Biochemist: The target is a ribbon-helix-helix domain-containing protein from Vibrio: MCEIFANQPKENYQFITRSVRIDGHATSVKLEASFWNILEEIAQAQSMSLPRFIGLIYREALEYTGDITNFASLLRCACLIYLRDPTDVMTHVRSQLLASRTSTV

The starting nanobody, numbered sequentially, is: QVQLQESGGGLVQAGGSLRLSCAASGQTDSILSMGWFRQAPGKEREFVALIFSSTGITYYADSVQGRFTISRDNAETTVYLQMNSLKPEDTAVYYCAAKIPGSDDEGNKWDYWGQGTQVTVSS

Modelled complex:
């Protein structure tokens, strides 16, 4: 009965470490592959590249909380927020997709 | 490389329905999203709809919300646009597009495009 969870592709939860540069400082982020995939979706939904989106999240989180102690966990929770309520993200994405009608295609 | 081929365009009466297909071939396992755009004569190309490969989550332009539905087959190599309650304003060349992760610095560039299929809605 738990086959969907237990027999998922192993690639889904394989760790991937990426270096991200935030305000001239490099930091290392280690996430499971599935979370990287969801971050790519959210970034596209916000009309941003993944590095720009991650940098934006970091700067906004620092502004609200004053420090960042576990950025990887914050990013995982952001993916969960998106998946639990994609309608809220869809509203922002639709507005941004319409506003970002560019000739770059 | 990914190749996209649209089909299903044609002439239809206002209020009618039409279904577009976009077949993807080549290195399709790296596709983040597929979508539809349209361009009417003398107008800029505009976003219509997208679907994400991983989650199947969909987004629509306001002008088509509730009338158009994007979907995909089980193999995720063909994407469909079901167009209902068509209006003359929907007349355009419809383009299929695909996006690869991390391919641009603004995050709004689509990497592969089809040749387009004409949709004409008459009153």
């Amino acid at each position: 009965m738990c086959e969907i969870f237990a027999n998922q592709p192993k690639e889904n939860y394989q760790f991937i470490t990426r270096s991200v540069r935030i305000d001239g400082h490099a930091t290392s982020v280690k996430l499971e592959a599935s979370f990287w995939n969801i971050l790519e979706e959210i970034a596209q939904a916000q009309s941003m590249s993944l590095p720009r989106f991650i940098g934006l999240i970091y700067r906004e989180a620092l502004e609200y909380t004053g420090d960042i102690t576990n950025f990887a966990s914050l990013l995982r929770c952001a993916c969960l927020i998106y998946l639990r309520d994609p309608t809220d993200v869809m509203t922002h994405v639709r507005s941004q997709l319409l506003a970002s009608r560019t000739s770059t295609v | 490389q990914v190749q996209l081929q649209e089909s299903g365009g044609g002439l239809v009466q206002a209020g009618g329905s039409l279904r577009l297909s976009c077949a993807a071939s080549g290195q399709t396992d790296s596709i983040l999203s597929m979508g539809w755009f349209r361009q009417a004569p003398g107008k800029e190309r505009e976003f219509v709809a997208l679907i994400f490969s991983s989650t199947g989550i969909t987004y629509y332009a306001d002008s088509v919300q509730g009338r158009f539905t994007i979907s995909r087959d089980n193999a995720e190599t063909t994407v469909y646009l079901q167009m209902n309650s068509l209006k003359p304003e929907d007349t355009a060349v419809y383009y299929c597009a695909a996006k690869i992760p991390g391919s641009d610095d603004e995050g709004n560039k689509w990497d592969y495009w089809g040749q387009g299929t004409q949709v004409t809605v008459s009153s």

Structural biologist: All structures here, and all verdicts on binding, are computed rather than measured.

Biochemist: The first round is F52R/G107S. The binder's F52, in CDR2, rests on target E41 and Q44, while G107, in CDR3, grazes the target's S47–S49 loop. Would binding be unaffected?

Structural biologist: No, predicted binding drops sharply, and no reliable pose emerges. Losing the aromatic ring may matter, but neither substitution is isolated.

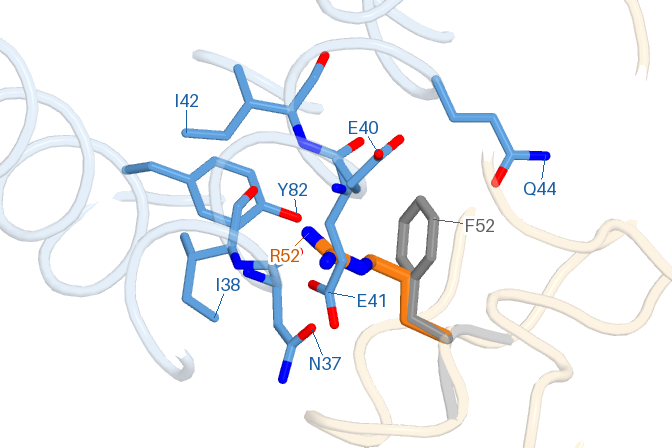
F52R overlaid on the earlier pose near target E41 and Q44, with the old side chain gray, the new orange and target residues blue. Throughout, dashed lines are the polar contacts of just the one model drawn; the discussion ignores those that don't recur across predictions.

Biochemist: In S33L/G107Q, that glycine changes along with CDR1's S33, which hydrogen-bonds to target Q44. Does this variant bind more tightly than the incumbent?

Structural biologist: No, predicted binding is far weaker, with no trustworthy placement. Leucine's side chain cannot hydrogen-bond, though the glutamine could also be responsible.

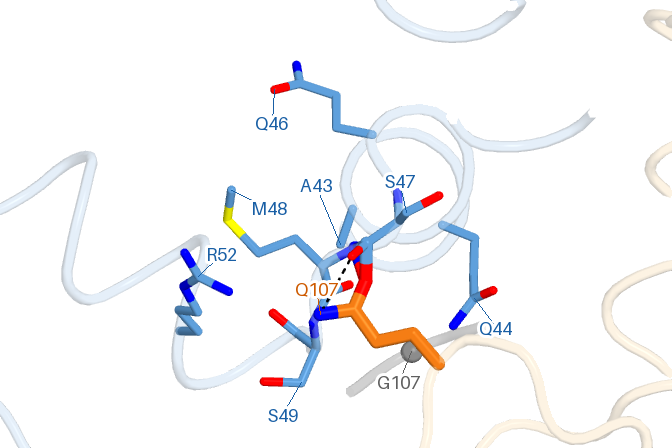
G107Q beside target S47, M48, S49 and R52.

Biochemist: CDR3's P101 lies against target E40. Does P101Y hold on more tightly?

Structural biologist: Seemingly yes, in the model. Tyrosine keeps E40 and also reaches target N37, probably because its ring covers more of the helix. P101Y is carried forward.

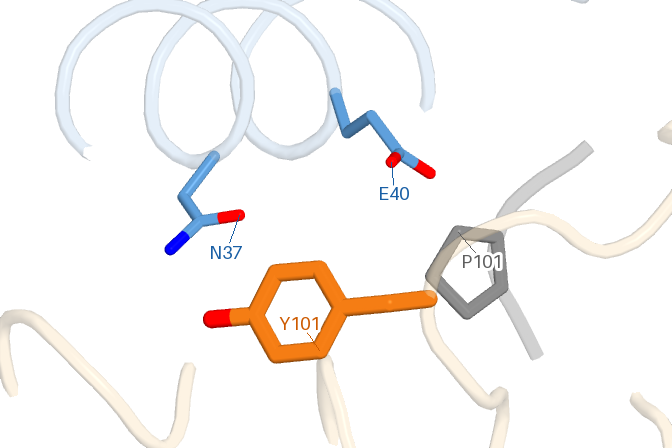
P101Y with target N37 and E40.

Biochemist: Next door, G102 hydrogen-bonds through its backbone to target E40. How does G102R affect recognition?

Structural biologist: Predicted recognition suffers. Arginine keeps the backbone bond but adds nothing here, so it may be bulk without a partner. Glycine stays.

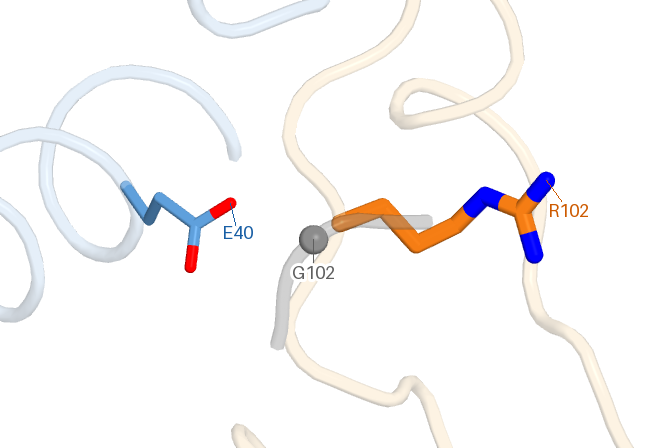
G102R with target E40.

Biochemist: CDR3's K99 leans on target Q44. Is it true that K99S leaves binding unaffected?

Structural biologist: No, binding is expected to drop. Serine hydrogen-bonds to Q44, but that apparently does not replace the packing of lysine's long chain.

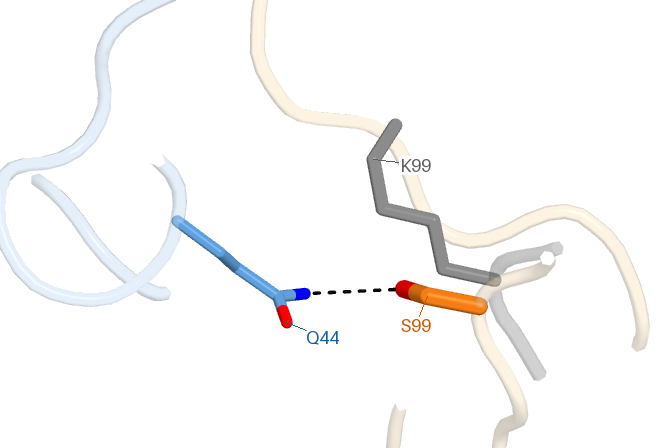
K99S with target Q44.

Biochemist: N108, also in CDR3, sits against target S47. Does N108S bind more tightly than the incumbent?

Structural biologist: No, computed binding is essentially unchanged. Serine only brushes target S47 and S100, while binder E106 gains a salt bridge to target R52. The two may offset each other, and N108 stays.

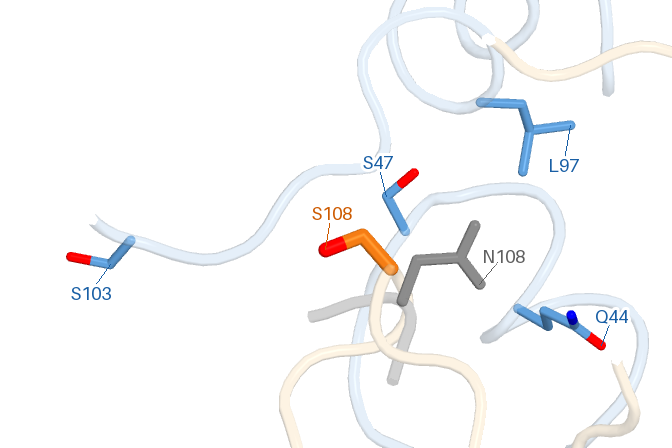
N108S near target Q44 and S47.

Biochemist: CDR2's Y59 hydrogen-bonds to the backbone of target P86 and packs against M90. Does Y59L grip more tightly?

Structural biologist: The prediction says yes. The binder shifts, leucine meets target A45 and M90, and binder E106 pairs with target R52. A smaller nonpolar side chain may let it settle better. Y59L joins the incumbent.

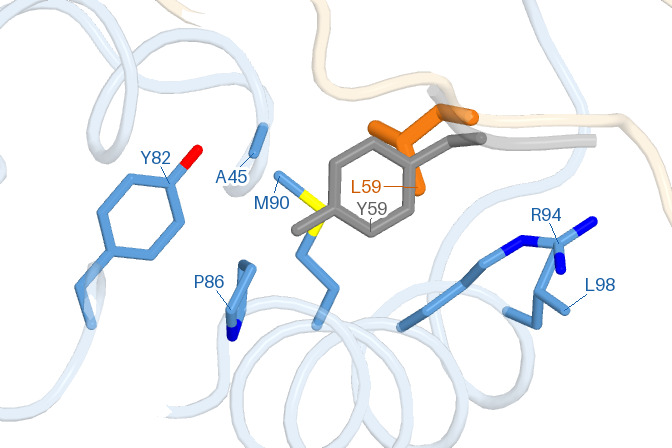
Y59L near target A45, P86 and M90.

Biochemist: Binder F52 now covers target E41, Q44 and A45, and Y101 touches target N37. What does F52V/Y101V do to recognition?

Structural biologist: It suffers badly in the prediction, leaving no dependable pose. Valines probably cover too little of the helix, although I cannot divide the blame between them.

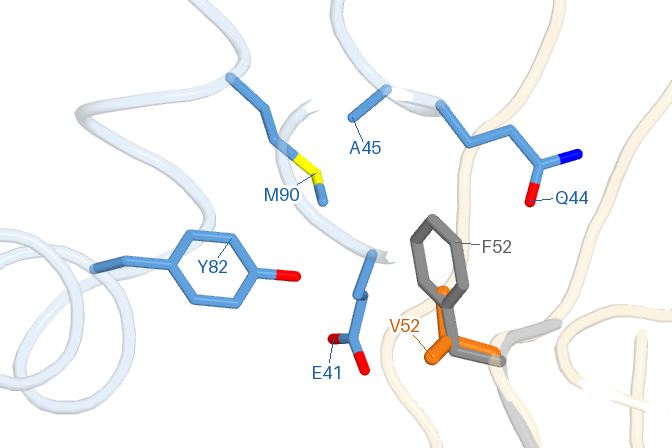
F52V overlaid on the earlier pose near target E41, Q44 and A45.

Biochemist: Take Y101A alone, replacing the ring that lies on target N37. Is binding unaffected?

Structural biologist: No, predicted binding falls. Alanine scarcely reaches target E40, and a new hydrogen bond from binder S54 to target E41 does not compensate. That supports a role for the ring's reach.

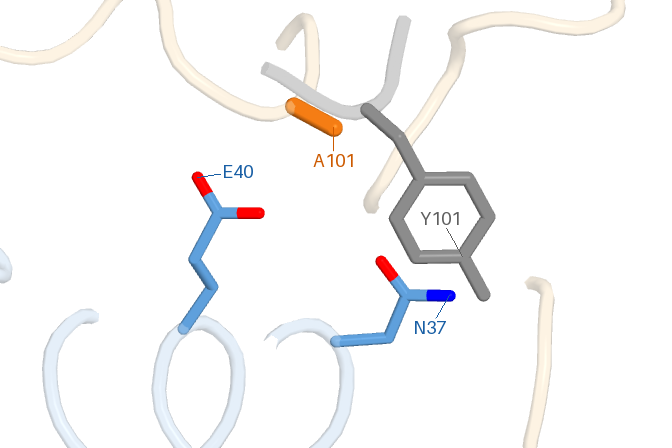
Y101A with target N37 and E40.

Biochemist: Binder G107 currently has no lasting target contact. Does G107E bind more tightly than the incumbent?

Structural biologist: No, modelled binding is about the same. Glutamate packs against target M48, S49 and R52, hydrogen-bonds to the S49 backbone and forms a salt bridge with R52. However, binder E106 loses its own bridge to R52, so this may be merely an exchange. It is not kept.

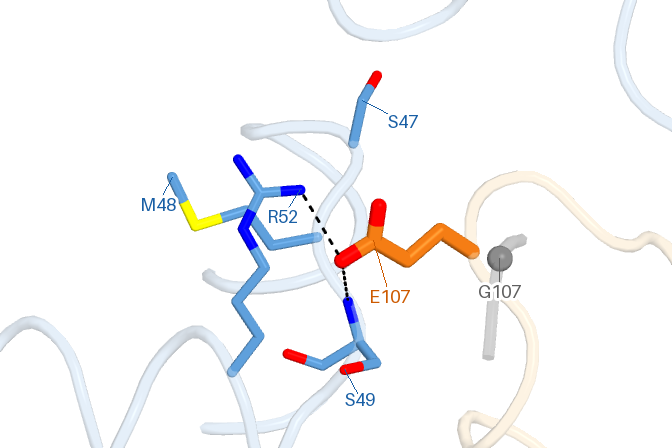
G107E with target M48, S49 and R52.

Biochemist: In CDR3, K99 rests on target Q44 and D104 skims target S49. Does K99R/D104Y hold on more tightly?

Structural biologist: Seemingly not; the predicted grip loosens. Arginine still meets Q44, while tyrosine packs against target R18, E40, L50 and P51 and makes a backbone-to-backbone hydrogen bond with L50. But the pose shifts and binder E106 loses target R52, which may outweigh those gains. Either substitution could be the cause.

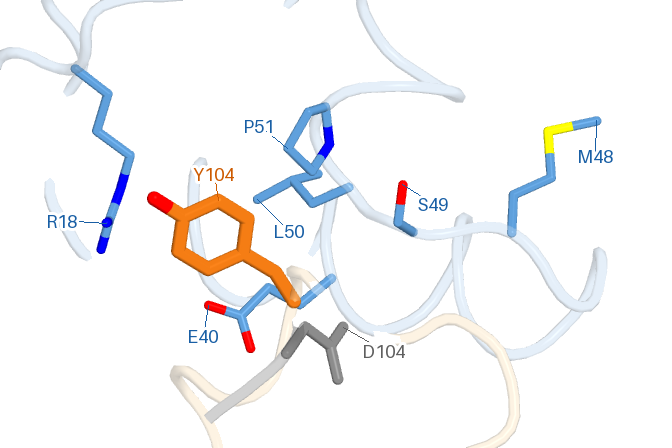
D104Y with target R18, E40, L50 and P51.

Biochemist: CDR2's I57 contacts target Y82 and P86. Can you explain how I57M affects recognition?

Structural biologist: Predicted recognition improves. Methionine keeps both and extends to target T87 and M90. The binder moves, bringing its T55 onto P86, while its L59 leaves M90 and its E106 leaves target R52. A longer, flexible chain plausibly fits this largely nonpolar patch better. I57M is retained.

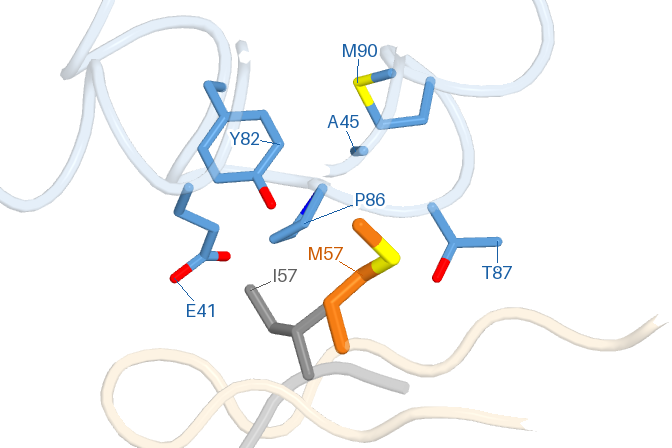
I57M with target Y82, P86, T87 and M90.

Biochemist: CDR2's S54 only grazes target I38 and E41. Would S54R leave binding unaffected?

Structural biologist: Yes, essentially, as computed. Arginine lies against I38 without forming a salt bridge to E41, which suggests its charge goes unused. Serine stays.

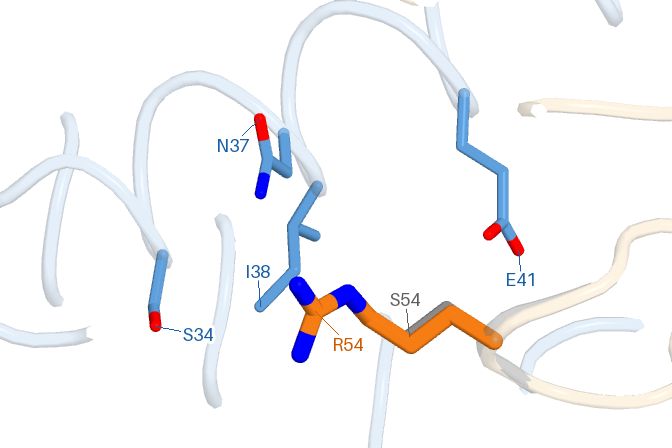
S54R near target I38 and E41.

Biochemist: Now G102R/G107E. Binder G102 has its backbone bond to target E40, and G107 brushes target Q44, S47 and M48. Does the pair bind more tightly than the incumbent?

Structural biologist: Yes, predicted binding is tighter, and both are kept. R102 retains the backbone bond, adds a salt bridge to E40, hydrogen-bonds to target N37 and the A33 backbone, and packs against I16. E107 again engages target M48, S49 and R52. Binder D105 also gains target P51, while binder L32 loses Q44.

Neither substitution helped alone, but those rounds used earlier incumbents. Arginine now finds partners, and glutamate has no E106 bridge to displace, so the altered pose may matter as much as the pairing.

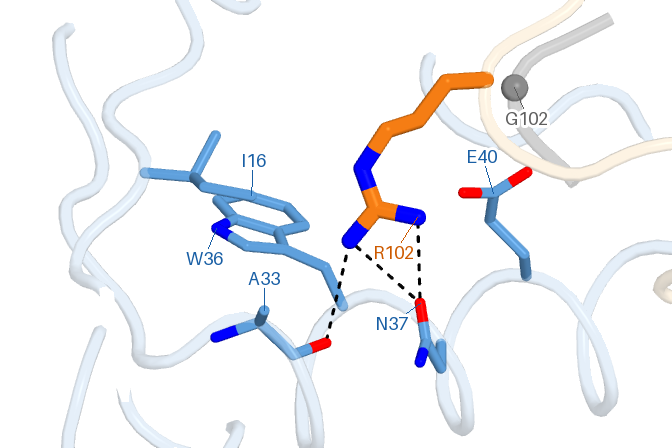
G102R with target I16, A33, N37 and E40.

Biochemist: R102W/N108T replaces that arginine, bonded to target A33, N37 and E40, and the asparagine just touching target S47. Is the grip tighter?

Structural biologist: Seemingly not; it loosens in the model. Tryptophan packs against target I16, R18 and W36, but of the polar links only the backbone bond to E40 survives. Threonine makes no lasting contact. I suspect the lost polar network, though the substitutions are not separated.

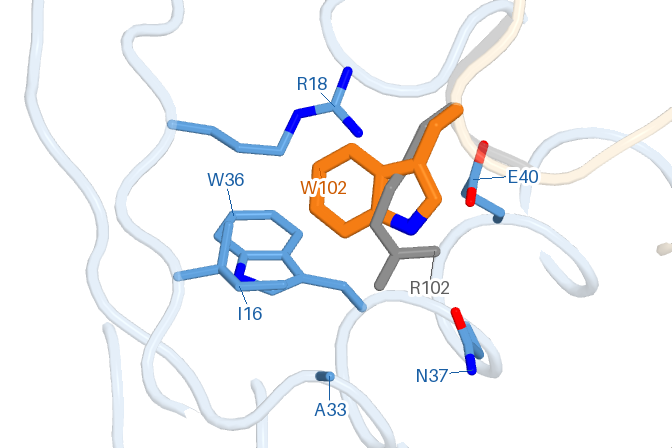
R102W with target I16, R18, W36 and E40.

Biochemist: Binder L59 now rests on target A45. How does the reversion L59Y affect recognition?

Structural biologist: Recognition is predicted to suffer. Tyrosine touches target A45 and M90, but binder M57 loses M90 and binder T55 loses target P86. The ring may crowd its neighbours, consistent with the earlier preference for leucine.

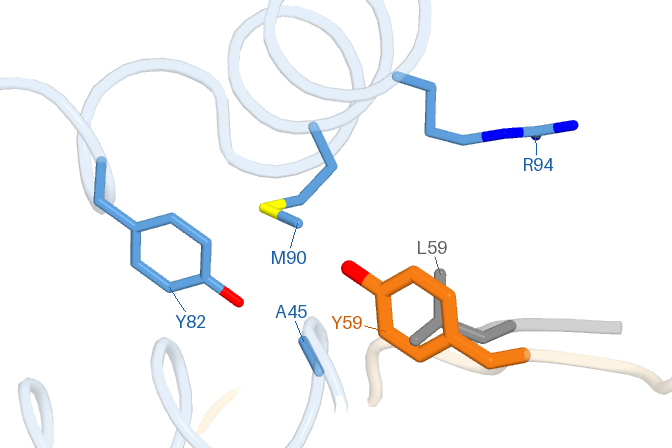
L59Y with target A45 and M90.

Biochemist: CDR2's T55 hydrogen-bonds to target E41 and packs against E41 and P86. Is it true that T55R leaves binding unaffected?

Structural biologist: No, predicted binding falls steeply, and no convincing pose remains. Despite the acidic neighbour, arginine is probably too large for the space threonine occupies.

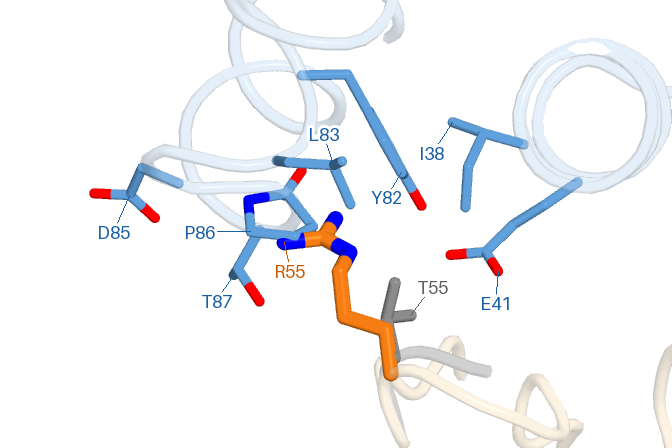
T55R overlaid on the earlier pose near target E41 and P86.

Biochemist: Which design is best overall?

Structural biologist: The one carrying I57M/Y59L/P101Y/G102R/G107E, with a confidently modelled interface and far better predicted binding than the start: QVQLQESGGGLVQAGGSLRLSCAASGQTDSILSMGWFRQAPGKEREFVALIFSSTGMTLYADSVQGRFTISRDNAETTVYLQMNSLKPEDTAVYYCAAKIYRSDDEENKWDYWGQGTQVTVSS

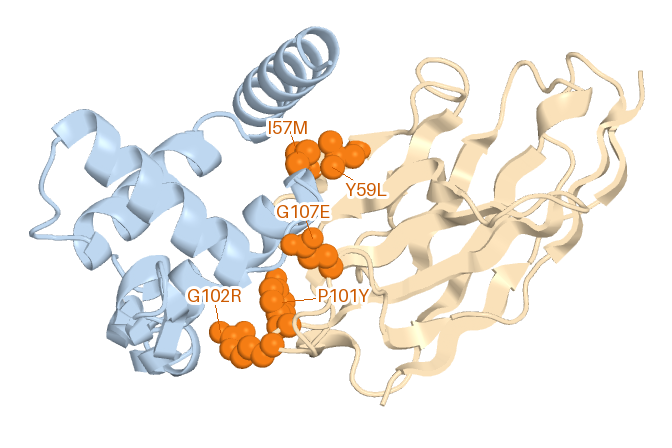
The final complex, with the target pale blue, the binder pale orange and the side chains that differ from the start as orange spheres.

Biochemist: So what does this target want from a binder?

Structural biologist: The predictions favor broad coverage of the target helix from N37 to A45: an aromatic ring at binder position 101, lysine's long chain at 99, and a small hydrogen-bonding residue at 55. Binder L32, S33 and F52 also line this helix, though none is tested alone. Nonpolar side chains suit the adjoining surface, with methionine at 57 against target P86 and M90, and leucine at 59 against target A45.

In the final pose, CDR3 adds complementary charges: binder R102 with target E40, binder E107 with target R52, and binder D105 with target R18. The substitutions at 102 and 107 help only when introduced together on the later incumbent.

The predictions argue against arginine at 55, tyrosine at 59 and shrinking 99 or 101, and suggest caution about replacing F52. Extra contacts are not enough when they may cost existing ones.